User: How does a binder grip a helical surface where small alanines and greasy side chains lie between charged and polar groups? The target is a flagellar basal-body/hook protein C-terminal domain-containing protein from Pirellulaceae, possibly just one domain of it.

Target sequence: MITPVNSVLASSINLNLNNYASASEKLADPQRSEDVDAVIKMKRSKQAAEAAMAAMARVNETAEHLLDIVV

Starting 90-residue minibinder: SLERIIELYNRATDGIQAVIAAIKSGDPDDDESRRKLDDAEDDLDEIISLLEDLAAETEGDENMESVITALKAAFNEQFSIIAFLKDILD

Predicted starting complex, target first:
């Protein structure tokens, strides 16, 4: 079930996964494997994406349970 | 940090889901359920403070601003769910 909260979380996930992929691609180049800015961006993007995905999972779980008790 | 915020969010959600499960079983313990909802509300209050600190620490970081905004939305929904469940217990 998709809610407005899920939409905001999905947007954050997409942004951060795209940034993670871009940084990872730069670091796959042996000439650029020591790019500190890319390492930092990859780490922060991963952390942010993981947090948003965890929150989204719990939002979905709670919504499913709530539907069972609406009277 | 994000790790602490997610820890508290998970803990608050666990309490909320436990109350939902008790209601679904048809025999909720009102006092215990209210305590769990109050504890979840306290966790969410702590998250407010942590999110403000994180926003100040990461001003200008597009990745962090994105996730803070998303977590605030999830957090506000949890307050609404708590209020709804308290009404059911009455």

Reply: It has to cover the nonpolar patches while leaving polar groups a partner or access to water. Here, binder helix 1 runs along the target from Q47 to I69, while helix 3 meets both the target's V5 to N19 stretch and its later helical residues. All structures and binding effects here are computed, not measured.

User: What do the binder swaps E59A and N63S do in the first round?

Reply: They are predicted to improve binding, and the result becomes the baseline. Binder N63, on helix 3, rests against target N16 and hydrogen bonds to N19 and S45. Serine instead bonds to both asparagines and rests against S45, so its short hydroxyl side chain may suit this polar cluster. Binder loop position 59 has no lasting target contact either way. That makes serine the likelier contributor, though the swaps are not separated.

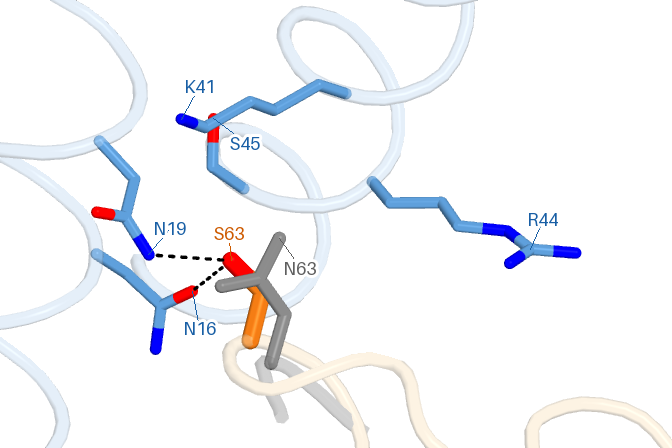
Binder swap N63S near target N16, N19 and S45, with the old side chain gray, the new one orange and target residues blue. These views use one predicted model apiece and draw its polar contacts as dashes; a bond that most other predictions lack is treated as absent in the text.

User: What about I6V, I20V and K24L on helix 1?

Reply: Predicted affinity falls sharply, so the baseline stays. Binder I6 ordinarily covers target A51, I20 nestles among target H65, L66 and I69, and K24 lies against target D68 and I69, forming a salt bridge with D68. The variant has no reliable modelled placement. Shortening both isoleucines plausibly loosens the packing, and leucine cannot supply the lysine's charge.

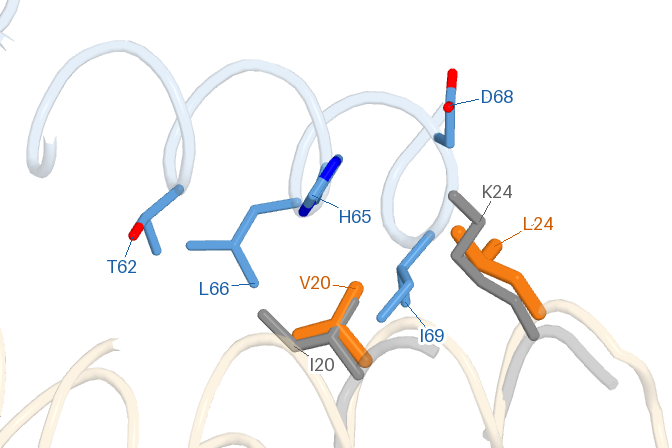
Binder swaps K24L and I20V beside target H65, L66, D68 and I69.

User: How does Y9L fare with S63N?

Reply: It ranks worse, and neither swap is kept. Binder Y9 spans target A55 and R58, whereas leucine reaches only A55. The restored asparagine bonds to target S45 in place of N16. Binder T13 and S66 gain hydrogen bonds to target R58 and N16, respectively, but these apparently do not offset losing the ring, the serine or both.

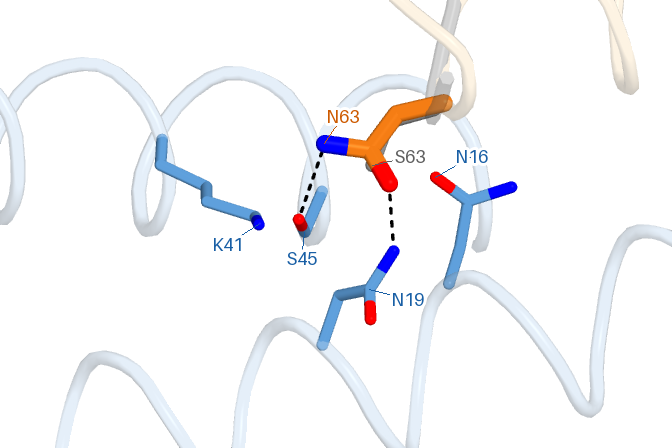
Binder swap S63N among target N16, N19, K41 and S45.

User: And D61S, A70S and E77V together?

Reply: They are expected to hurt badly and are dropped. In the baseline, binder D61 pairs with the charge of target R44, A70 sits against target V8 and L9, and E77 leans on target V5. The new arrangement is too uncertain to read. Removing a salt bridge and putting a hydroxyl against a greasy patch are both possible costs.

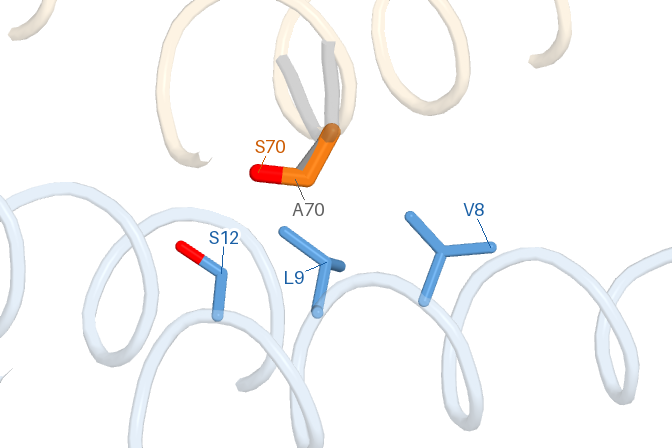
Binder swap A70S facing target V8, L9 and S12.

User: What happens when E62D accompanies S63N?

Reply: The pair is predicted to impair binding, leaving the baseline unchanged. Binder E62 lies against target L15, which the shorter aspartate only grazes. Binder N63 again bonds to target N19 and S45 but not N16. Both reversals to asparagine are consistent with a preference for serine, although each has a companion swap that also loses contact.

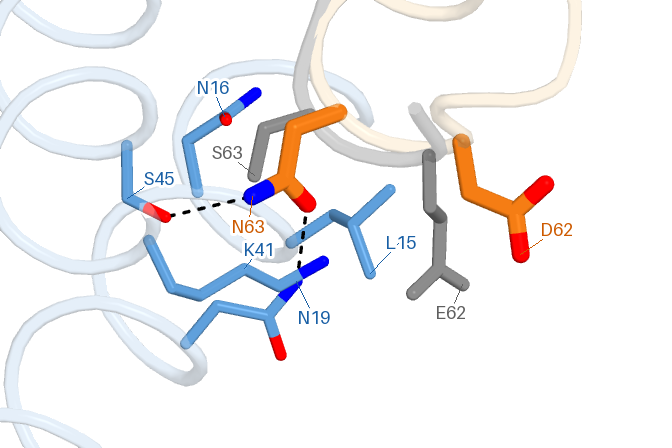
Binder swaps S63N and E62D near target L15, N16, N19 and S45.

User: What comes of L2P with F84I?

Reply: This round ranks far worse and is discarded. Binder L2 normally covers target Q47 and A51, and F84 covers target L66 and V70. No trustworthy bound structure emerges, but proline may disturb the start of helix 1, and isoleucine lacks the reach and broad face of phenylalanine.

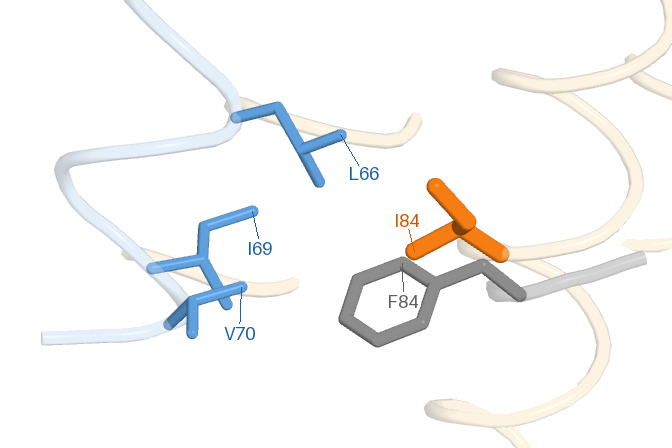
Binder swap F84I beside target L66, I69 and V70.

User: How about L51A and D90S?

Reply: Predicted affinity rises, and both join the baseline. Binder position 51 is on helix 2 and position 90 ends the chain. Neither keeps contact with the target before or after, so the contacts do not explain the gain.

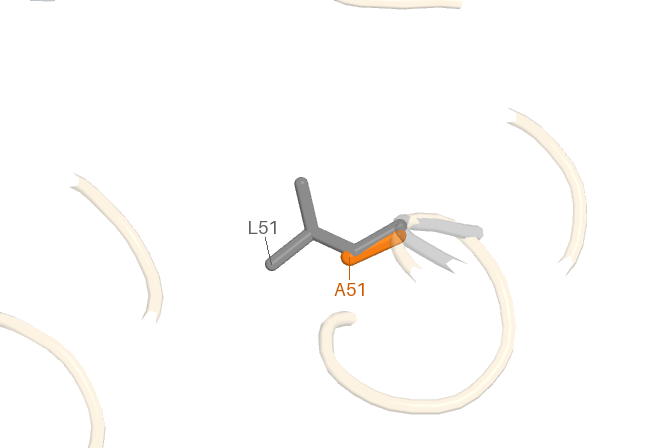
Binder swap L51A, with no target residue close enough to draw.

User: What do A74L and E77D do on helix 3?

Reply: They are predicted to be very damaging and are not retained. Binder A74 only brushes target V5 and V59, while leucine presses against both. Aspartate at binder 77 still meets target V5, and binder Y9 gains hydrogen bonds to the target backbone at A55 and V59. These added contacts do not account for the loss. Perhaps the bulkier leucine changes how the helices sit together.

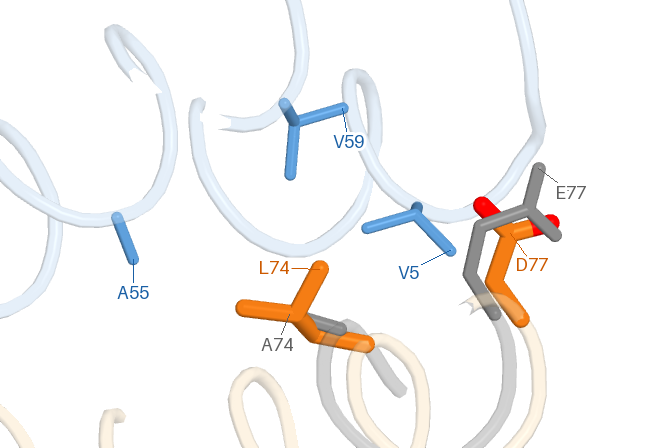
Binder swaps A74L and E77D near target V5, A55 and V59.

User: Where do T13K, E62P and F84Y lead?

Reply: To a steep fall in predicted affinity, so the baseline holds. Binder K13 meets target R58 as threonine does, but brings like charges together. Proline at binder 62 gives up the baseline glutamate's hydrogen bond to target N19 and most of its contact with L15. Binder Y84 loses target L66 and scarcely reaches V70, suggesting that its hydroxyl fits this nonpolar patch poorly. Any of these could contribute.

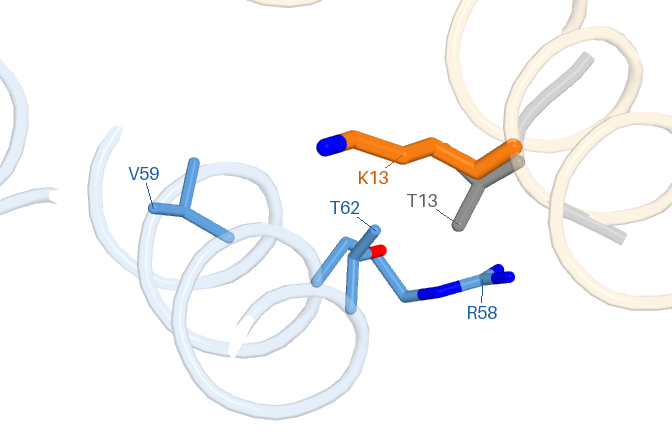
Binder swap T13K beside target R58, V59 and T62.

User: And E62L with S63Y?

Reply: That combination is expected to hurt and is set aside. Binder L62, though greasy, hardly meets target L15, and its side chain cannot bond to N19. Binder Y63 lies over target L15 and N19, with a backbone hydrogen bond to N16, but loses serine's bond to N19. Binder V67 also leaves target A52. Bulk seems a poor substitute for the polar contacts here.

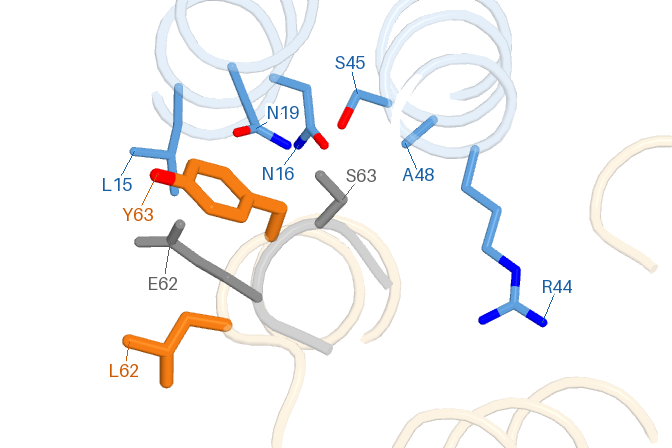
Binder swaps S63Y and E62L around target L15, N16, N19 and S45.

User: What is the effect of Y9F and D14E?

Reply: They are predicted to be tolerated, ranking about level with the baseline, which stays. Binder F9 keeps target A55 and R58 and adds V59, so the ring may matter more than the hydroxyl. Binder E14 loses aspartate's salt bridge to target R58, and hydrogen bonds from binder N10 to target R58 and binder Q17 to target E61 also go. Extra packing might balance these polar losses.

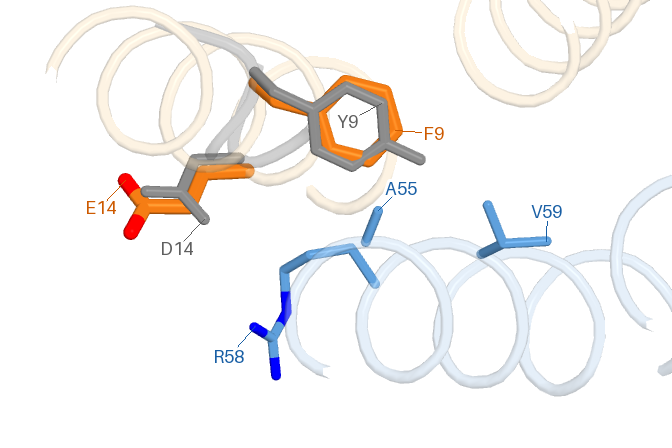
Binder swaps Y9F and D14E facing target A55, R58 and V59.

User: How do E62Q and A70T compare with the baseline?

Reply: They rank far worse and are left behind. Binder E62 normally engages target L15 and N19, while A70 fits against target V8 and L9. The variant cannot be placed with confidence. Both serine and threonine at binder 70 appear in large losses, hinting that the spot needs something small and nonpolar, but neither is tried alone.

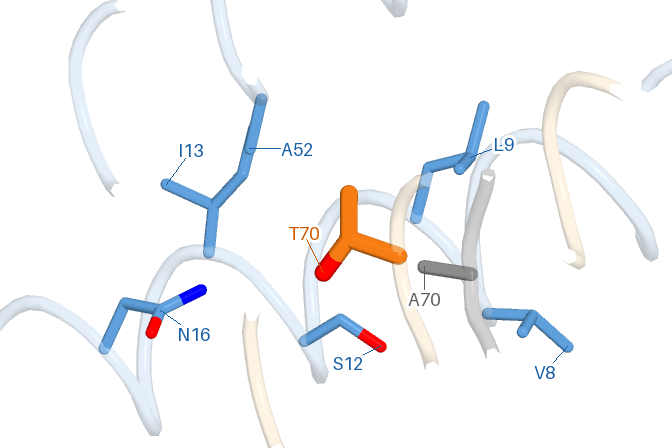
Binder swap A70T near target V8, L9, S12 and A52.

User: What about D14G, D61E and S66E?

Reply: They are predicted to impair binding severely, so none is kept. Glycine at binder 14 removes the salt bridge to target R58 and may destabilize helix 1. Binder E61 preserves the bridge to target R44. Binder E66 trades serine's hydrogen bond to target S12 for packing on S12 and L15, while bonds from binder E62 to target N19 and binder V67 to target S12 disappear. Since the round with D14E loses the R58 bridge without ranking worse, that loss alone may not explain this one.

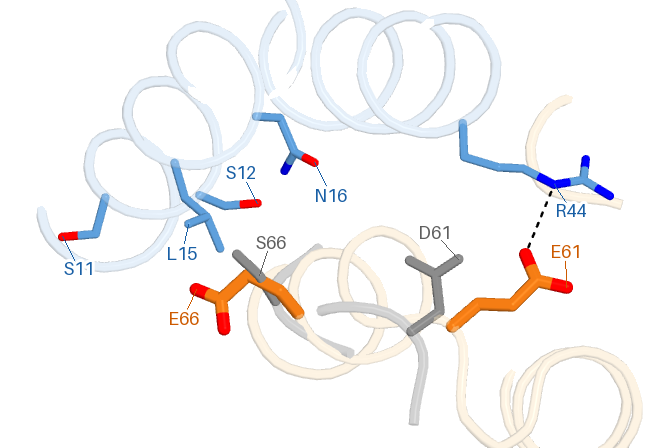
Binder swaps S66E and D61E beside target S12, L15 and R44.

User: What follows from D30K, E52D and Q78E?

Reply: Together they are predicted to be advantageous, and they enter the baseline. Binder positions 30 and 52 are on helix 2 and 78 is on helix 3, all without persistent target contacts in either form. A shift in charge distribution could matter, but the contacts offer no explanation.

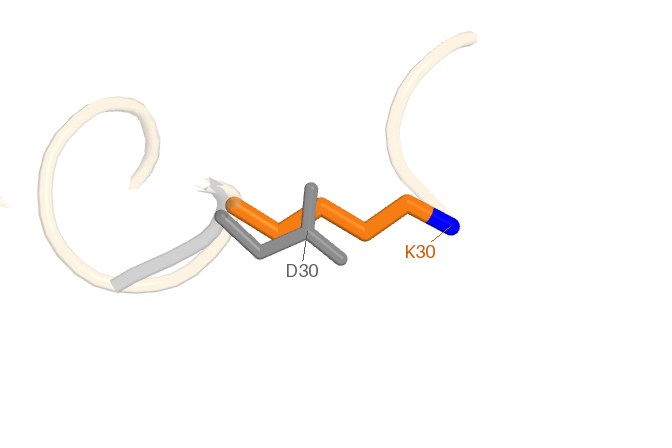
Binder swap D30K, with no target residue near enough to show.

User: How does I16M fare with A74E?

Reply: Predicted affinity falls a long way, and the baseline stands. Methionine at binder 16 loses isoleucine's faint contact with target T62. Binder E74 presses on target V5 and V59, probably at the cost of stripping water from its charge. Binder N10 and E62 also lose their hydrogen bonds to the target. Both leucine and glutamate at binder 74 accompany large losses, so size may be the shared problem.

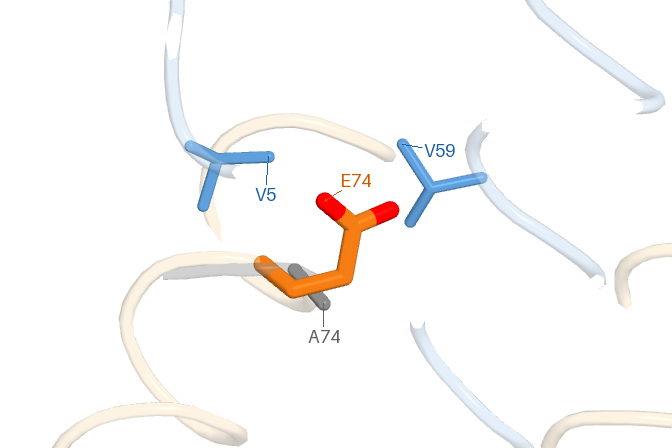
Binder swap A74E next to target V5 and V59.

User: And L2N with S63T?

Reply: The pair is expected to hurt greatly and is not adopted. With no dependable model of this complex, only the old contacts offer clues. Asparagine puts a polar amide where binder L2 covers target Q47 and A51. Threonine keeps the hydroxyl of binder S63, but its extra methyl may crowd target N16, N19 and S45.

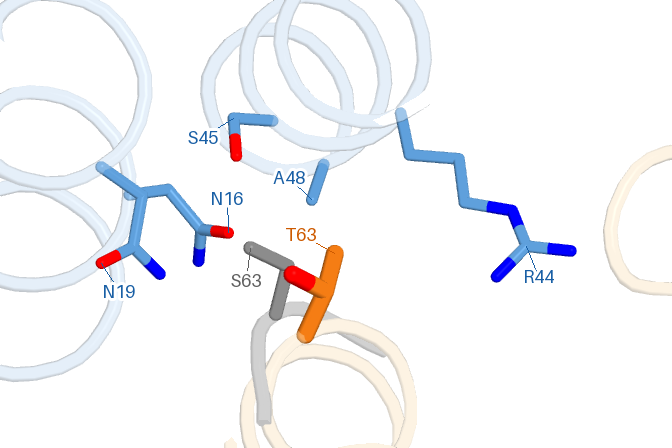
Binder swap S63T among target N16, N19, S45 and A48.

User: Which design is best overall?

Reply: The one carrying E59A, N63S, L51A, D90S, D30K, E52D and Q78E. It ranks far better than the start, and its interface is confidently predicted. Of those swaps, only N63S makes steady contact with the target.

Final sequence: SLERIIELYNRATDGIQAVIAAIKSGDPDKDESRRKLDDAEDDLDEIISLADDLAAETAGDESMESVITALKAAFNEEFSIIAFLKDILS

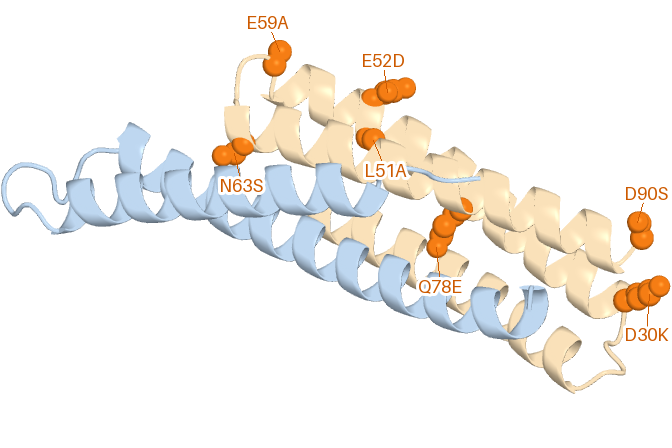
The whole final complex, with the target pale blue, the binder pale orange and side chains that differ from the start as orange spheres.

User: So what does this target want from a binder?

Reply: Swaps always come in groups, so preferences at single positions are inferences. On binder helix 1, the predictions favor substantial nonpolar side chains at L2, I6 and I20, and an aromatic ring at 9 over target A55 and R58. Polar partners complete that face: binder N10 and D14 for target R58, binder Q17 for target E61 and T62, and binder K24 for target D68.

In the binder's loop and helix 3, they favor an acid at 61 for target R44, glutamate at 62 for target L15 and N19, and serines at 63 and 66 for target N16, N19 and S12. Alanines at binder 70 and 74 suit the facing valines and leucine, while binder F84 covers target L66 and V70.

They argue against enlarging binder 63, 70 or 74, trimming the nonpolar anchors, placing positive charge beside target R58, and putting proline or glycine into the contacting helices.